Substitutions in an antibody Fv against a Sulfolobaceae DUF3303 protein

The starting design is an antibody Fv that sits across a helix, a loop and a strand of its target, a DUF3303 domain-containing protein from Sulfolobaceae. All structures and binding effects here are computed, not measured.

Target: MKVIVIHQWEDNQKDAVNNFFTQLIDMTKQKKLPKGMKLEKISIANDSKIAICEWDVDNLDLLMQAAKQFNISWKITPIVPQTLYEHKSFF

Starting design: VH: EVQLVESGGGLVQPGGSLRLSCAASGFTYDFYIDHWVRKAPGKGLEWVARILSNLNNTRYADSVKGRFTISADTSKNTAYLQMNSLRAEDTAVYYCSRERFGSNESLEYWGQGTLVTVSS VL: DIQMTQSPSSLSASVGDRVTITCRASQDIEAFLAWYQEKPGKAPKLLIYSATSLKSGVPSRFSGSRSGTDFTLTISSLQPEDFATYYCQQDYSTPYTFGQGTKVEIK

Predicted structure:
């Protein structure tokens, strides 16, 4: 299932957020993510202090467990999106 | 100051229904997970249910599946437990508890509890 | 479902004693274990989370440890305010089961 996770931080949390994303990217490249979890994309807007992670997970319990393991101190919000519109290519 | 306040407990006959409420106040804009935990007389703590609020993602203990429904109204910052087909063994003090999504601090926040008595 | 086997069910100890309570998970739960204190007429209070992490404001005489699926709560020097019932809980996967509890009584 597709889940979007929104990260929102304050200026005093910037270093913790950067360390988290560095670690998350390293774990993804090393194939060390928990079974049933795939990180599809990270989009970050540093000026707005927001990031968007796109996940494919077998269930929300896996995502919840992983988030506990990182012990994230800034605001995170999971969203299960519904597609309202998608531009499809020929293939 | 953060606070959780349960309400809706009382005396009900077997087979009856009751709705518990958990009103939250003083919490920040974080995404929270609401839980119900109960303690029956002479017994230990039993986890009952949890909800990921806006996602309407719910989980239940086997002892209450099909009879109880957890829900939330995020505009009122309130979680609910609808209890149907009540049995004597459902007699307990019911606590609501809250944890923050992404925190490893487990069930950090607790209400005072509300008593449910299921008796003929 | 993950069963949490807590022992002993009760114990008596004197002020100043070292108290140890154990909890065993029926399967691997990593470090997803919490310890709670319950006193009569009051809601449970979180002591230890993530198996070993002391909750802010909890006295340092409380500690948690893990060896595989065996978890331990230790009170290094029992105080009069520590007589209570203690519970472990796994928060690895639903249902988030509790142990049956350990009642600590002052001798």
């Amino acid at each position: 299932m597709k889940v979007i996770v929104i990260h929102q931080w304050e200026d005093n949390q910037k270093d913790a957020v950067n360390n988290f994303f560095t670690q998350l990217i390293d774990m993804t490249k090393q194939k060390k993510l928990p079974k049933g979890m795939k990180l599809e994309k990270i989009s970050i807007a540093n000026d707005s202090k927001i990031a968007i992670c796109e996940w494919d997970v077998d269930n929300l319990d896996l995502l919840m467990q992983a988030a506990k393991q990182f012990n994230i101190s800034w605001k995170i919000t999971p969203i299960v999106p519904q597609t309202l519109y998608e531009h499809k290519s020929f293939f | 100051e953060v606070q959780l306040v349960e309400s809706g407990g009382g005396l009900v006959q077997p087979g009856g229904s009751l709705r518990l409420s958990c009103a939250a106040s003083g919490f920040t804009y974080d995404f929270y997970i609401d839980h119900w935990v109960r303690k029956a007389p002479g017994k230990g703590l039993e986890w009952v249910a949890r909800i990921l609020s806006n996602l309407n993602n719910t989980r239940y203990a086997d002892s209450v599946k099909g009879r109880f429904t957890i829900s939330a109204d995020t505009s009122k910052n309130t979680a609910y437990l609808q209890m149907n087909s009540l049995r004597a063994e459902d007699t307990a003090v019911y606590y609501c508890s809250r944890e923050r999504f992404g925190s490893n601090e487990s069930l950090e926040y607790w209400g005072q509890g509300t008593l449910v008595t299921v008796s003929s | 479902d993950i069963q949490m086997t807590q022992s002993p069910s009760s114990l008596s100890a004197s002020v100043g004693d070292r108290v140890t309570i154990t909890c065993r998970a029926s399967q691997d739960i990593e470090a997803f274990l919490a310890w709670y204190q319950e006193k009569p007429g009051k809601a449970p209070k979180l002591l230890i989370y993530s198996a070993t992490s002391l909750k802010s404001g909890v006295p340092s005489r409380f500690s948690g440890s893990r060896s595989g699926t065996d978890f331990t709560l230790t009170i290094s020097s029992l105080q009069p305010e520590d007589f209570a019932t203690y519970y472990c809980q796994q928060d690895y996967s639903t249902p988030y089961t509790f142990g049956q509890g350990t009642k600590v009584e002052i001798k």

HC and LC mark the binder's heavy and light chains, each numbered sequentially rather than by an antibody scheme. HC F101 lies between the target's helix and strand, against L63, M64, A67, I76 and P78. HC R50 and HC R59 form salt bridges with target D61, while HC E99 and LC D91 pair with target K68.

1. What does HC R100->N + LC Y96->H do to the starting design? It is predicted to weaken binding greatly. HC R100 in CDR-H3 originally hydrogen-bonds to the backbone of target I72, and LC Y96 in CDR-L3 grazes target M64. Asparagine may be too short to replace arginine, but the variant cannot be placed reliably, so its contacts are unknown.

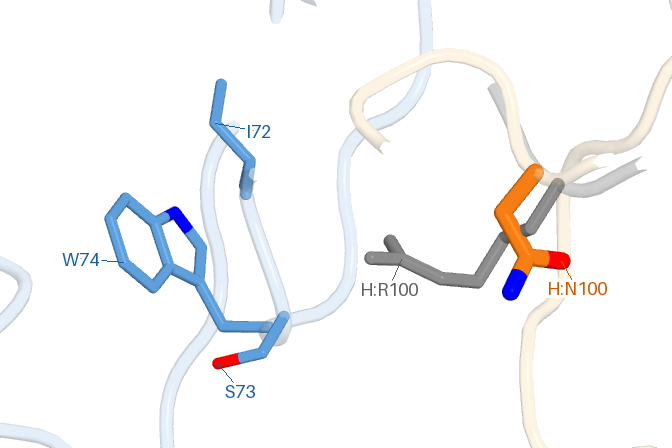
HC R100->N is shown near target I72, S73 and W74, with the old side chain gray, the new one orange and target residues blue. Dashes in these pictures mark polar contacts in a single prediction; the text goes by what most predictions agree on, which may be fewer bonds.

2. How does HC R59->W + HC E108->Q compare? It is inferior to the starting design by the score. In CDR-H2, tryptophan only brushes target D61, where arginine makes a salt bridge. That lost charge pair probably outweighs new packing of HC R50 against target M64, since HC position 108 has no steady target contact in either form.

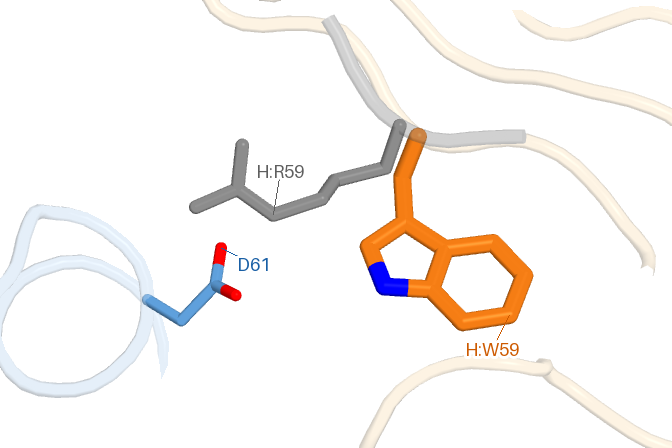
HC R59->W is shown beside target D61.

3. What follows from HC E99->K + LC Y92->M? The pair is predicted to destabilize the complex. The CDR-H3 charge reversal removes a salt bridge to target K68 and may add repulsion. The LC methionine keeps the backbone hydrogen bond to target Q65 but lacks the ring's packing, and HC F101 loses contact with target A67. Either substitution could be responsible.

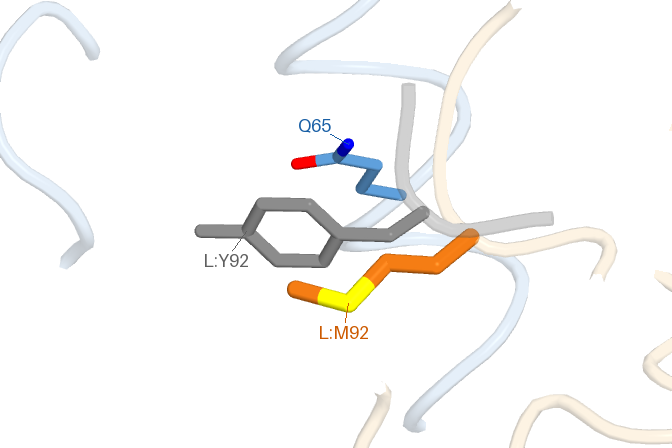
LC Y92->M is shown beside target Q65.

4. What happens with HC R100->G + HC F101->R? This variant is predicted to diminish binding sharply. It removes the arginine that bonds to the backbone of target I72 and puts a charge where phenylalanine meets a nonpolar patch. Both changes are plausibly costly, but no dependable bound structure emerges to explain the result.

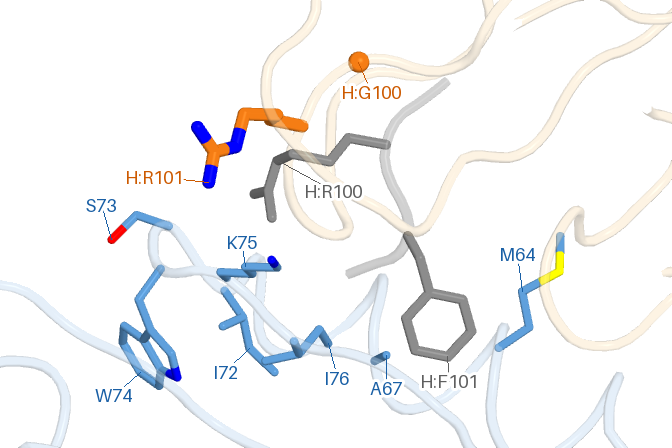
HC R100->G + HC F101->R is overlaid on the starting pose, near target M64, A67 and I72 through I76.

5. How does HC F31->T + HC E105->D fare? It is predicted to strengthen binding and becomes the current lead. In CDR-H1, phenylalanine rests against target T77 and P78; threonine keeps the P78 contact and hydrogen-bonds to the backbone of target I76. A small hydroxyl side chain may suit this exposed strand. HC N54 also gains a bond to the backbone of target P78 and HC R50 packs against target M64, though HC F101 loses target A67. HC position 105 makes no lasting contact, but its contribution is not isolated.

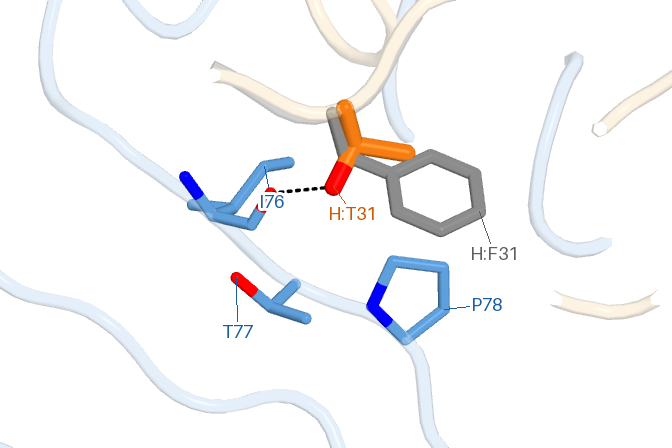
HC F31->T is shown with target I76, T77 and P78.

6. What does HC E108->Q + LC Y92->F do to the current lead? It is predicted to boost binding, and both substitutions carry forward. The LC ring still lies against target Q65, with a backbone hydrogen bond replacing the one tyrosine makes in the preceding lead, so the hydroxyl seems dispensable. HC F101 regains target A67. HC Q108 stays off the interface, and its share of the gain is unknown.

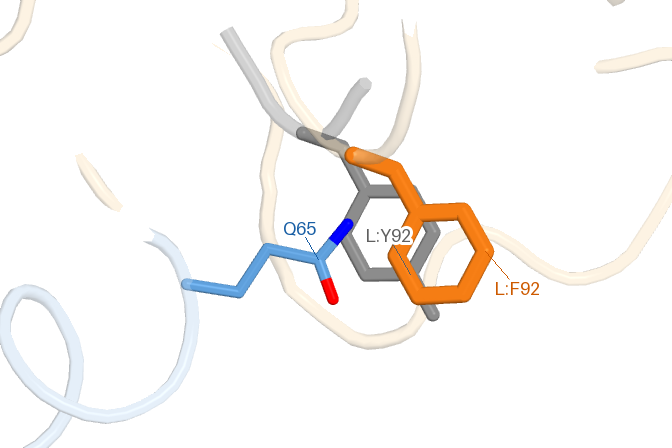
LC Y92->F is shown beside target Q65.

7. Where does HC S103->R + HC N104->Y stand? By the score, it is inferior to the current lead. Like serine, the CDR-H3 arginine only skims the target loop. Tyrosine retains packing against target K68 and the backbone bond to target N71, but loses asparagine's packing against N71. HC R100 also loses its bond to target I72, suggesting that the added bulk disturbs the fit between the loops.

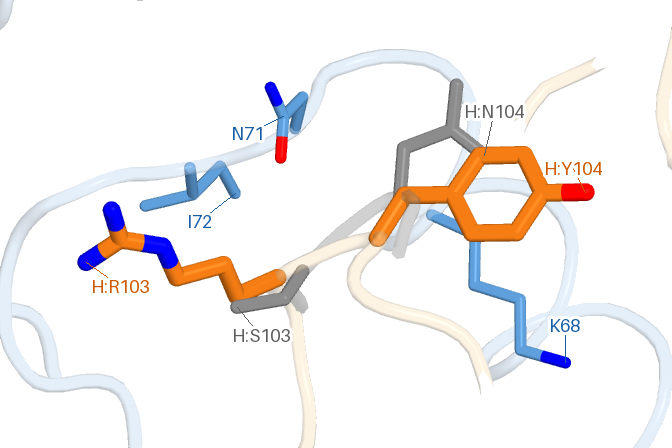
HC S103->R + HC N104->Y is shown with target K68, N71 and I72.

8. What is the effect of HC D30->E + HC F101->M? Together they are predicted to weaken binding. Methionine still reaches target I76 and P78 but gives up L63, M64 and A67 on the target helix, while HC R100 gains contact with target S73. Either acid at HC position 30 merely grazes target K75, so losing the broad ring that spans helix and strand is the likelier cause.

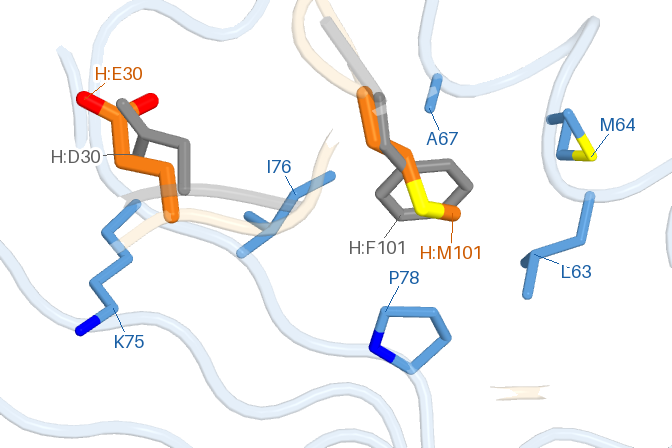
HC D30->E + HC F101->M is shown with target L63, M64, A67, K75, I76 and P78.

9. What comes of HC T31->F + LC Y96->L? The variant is predicted to destabilize the complex severely. Restoring phenylalanine keeps the target P78 contact but removes the bond to target I76, and leucine loses tyrosine's light touch on target D61 and M64. HC F101 loses target L63 and LC F92 its bond to target Q65, although HC R100 gains a bond to the backbone of target S73. This fits a useful role for threonine's hydroxyl, but the LC substitution may matter too.

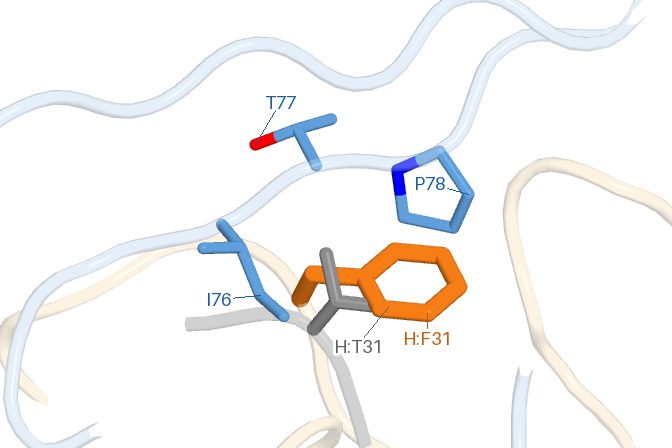
HC T31->F is shown with target I76, T77 and P78.

10. How does the design respond to HC D30->G + HC G102->E? The result is far inferior by the score. HC G102 pairs backbone to backbone with target I72; glutamate trades that hydrogen bond for packing against target I72 and I76. HC R100 loses its bonds to target I72 and W74, LC E30 loses its bond to target Q69, and HC position 30 no longer brushes target K75. Adding a side chain at HC position 102 probably forces the backbones apart.

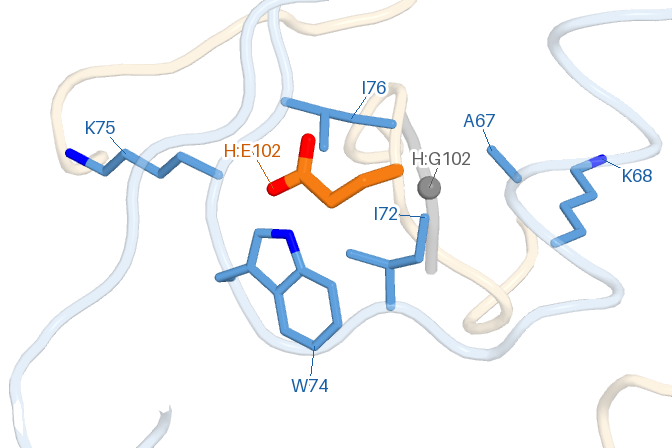
HC G102->E is shown with target A67, K68, I72, W74, K75 and I76.

11. What about HC G102->F + LC F32->H? This pair is predicted to diminish binding greatly. The new phenylalanine reaches target V5, A67, I72 and I76, yet the backbone bond to I72 disappears, as do the HC N104 backbone bond to target N71 and the HC F101 contact with target A67. In CDR-L1, histidine keeps target K68 and Q69 but loses Q65. Extra nonpolar contact apparently cannot repay these losses.

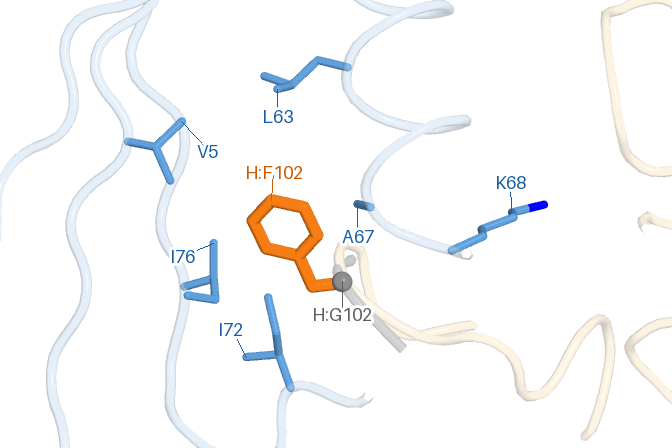
HC G102->F is shown with target V5, L63, A67, K68, I72 and I76.

12. How does LC E30->N + LC T94->V compare? It is superior by the score and becomes the current lead. Glutamate's hydrogen bond from CDR-L1 to target Q69 gives way to a glancing contact, and valine in CDR-L3, like threonine, hardly meets target D61. The contacts do not explain the gain.

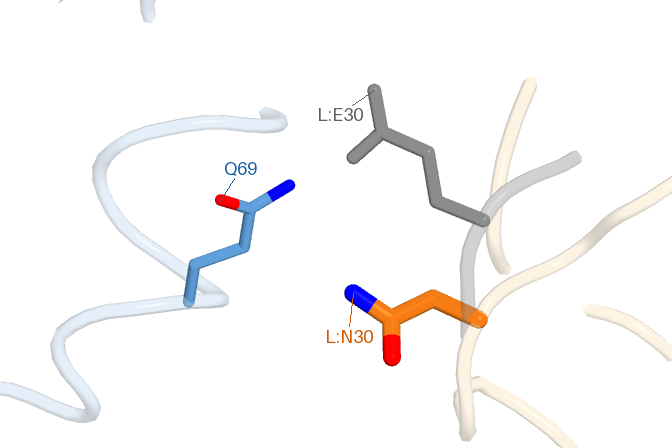
LC E30->N is shown beside target Q69.

13. What does HC T31->R + LC F32->L do? It is predicted to weaken binding substantially. Arginine lies against target T77, giving up threonine's bond to target I76 and its packing against P78. Leucine keeps target K68 but loses Q69. HC Y29 also loses its backbone bond to target K75, and HC F101 loses target L63. The long arginine may displace CDR-H1, though the missing LC ring could contribute.

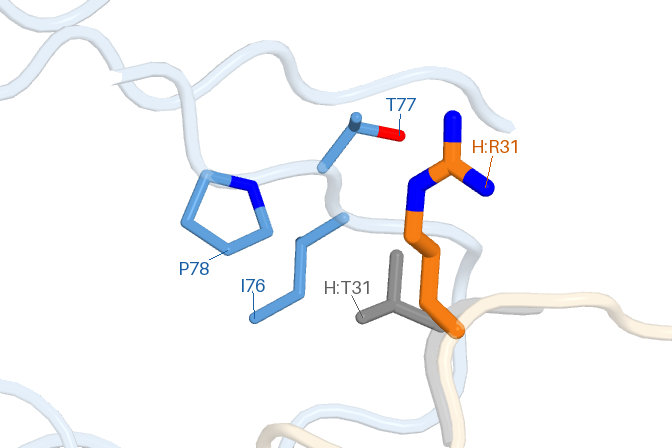
HC T31->R is shown with target I76, T77 and P78.

14. What follows from HC T31->H + LC F92->N? By the score, this variant is far inferior to the current lead. Histidine bonds to and packs against target T77 instead of engaging I76 and P78, and HC F101 again loses target L63. The LC asparagine preserves the backbone bond to target Q65. This suggests that the hydrogen-bond partner of HC position 31 matters, although neither substitution is tested alone.

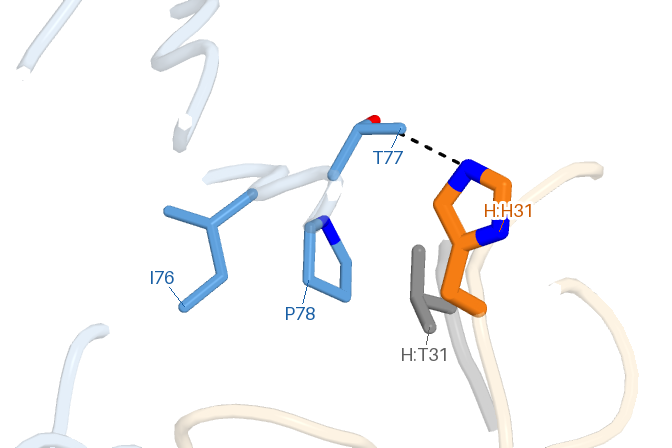
HC T31->H is shown with target I76, T77 and P78.

15. How does HC D30->T + HC N54->S fare? It is predicted to destabilize the complex. Threonine packs against target K75, which aspartate only grazes, but serine in CDR-H2 loses asparagine's bond to the backbone of target P78, perhaps because it is shorter. HC R100 also loses its bonds to target I72 and W74. The new packing seems too little to compensate.

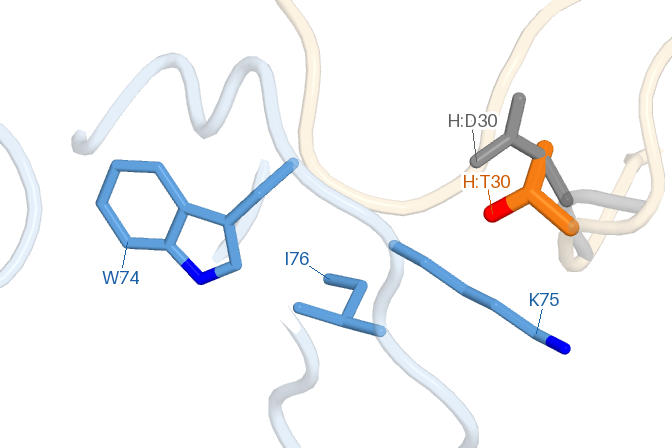
HC D30->T is shown with target W74, K75 and I76.

The best design overall is variant 12, which is far superior to the start by the score. It carries HC F31->T + HC E105->D + HC E108->Q + LC E30->N + LC Y92->F + LC T94->V.

Final design: VH: EVQLVESGGGLVQPGGSLRLSCAASGFTYDTYIDHWVRKAPGKGLEWVARILSNLNNTRYADSVKGRFTISADTSKNTAYLQMNSLRAEDTAVYYCSRERFGSNDSLQYWGQGTLVTVSS VL: DIQMTQSPSSLSASVGDRVTITCRASQDINAFLAWYQEKPGKAPKLLIYSATSLKSGVPSRFSGSRSGTDFTLTISSLQPEDFATYYCQQDFSVPYTFGQGTKVEIK

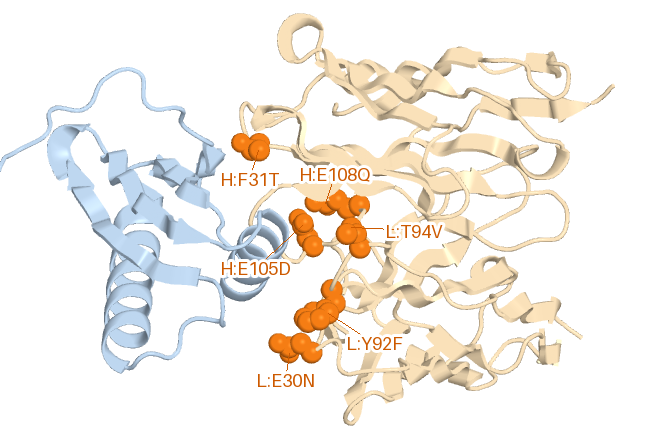
The whole final complex is shown with the target pale blue, the binder pale orange and side chains that differ from the start as orange spheres.

For this target, the predictions favor an aromatic ring at HC 101 spanning the nonpolar patch between helix and strand, surrounded by hydrogen bonds to the target backbone. These come from a small threonine at HC 31, asparagine at HC 54, arginine at HC 100 and glycine at HC 102. They also favor complementary charges, with HC R50 and HC R59 facing target D61, and HC E99 and LC D91 facing target K68. The best design keeps aromatic residues at LC 32, 92 and 96, along the target helix.

The predictions disfavor bulk at HC 31 or HC 102 through 104, broken salt bridges, and packing gained at the expense of backbone hydrogen bonds. Because every variant pairs substitutions, each preference for a single position remains an inference.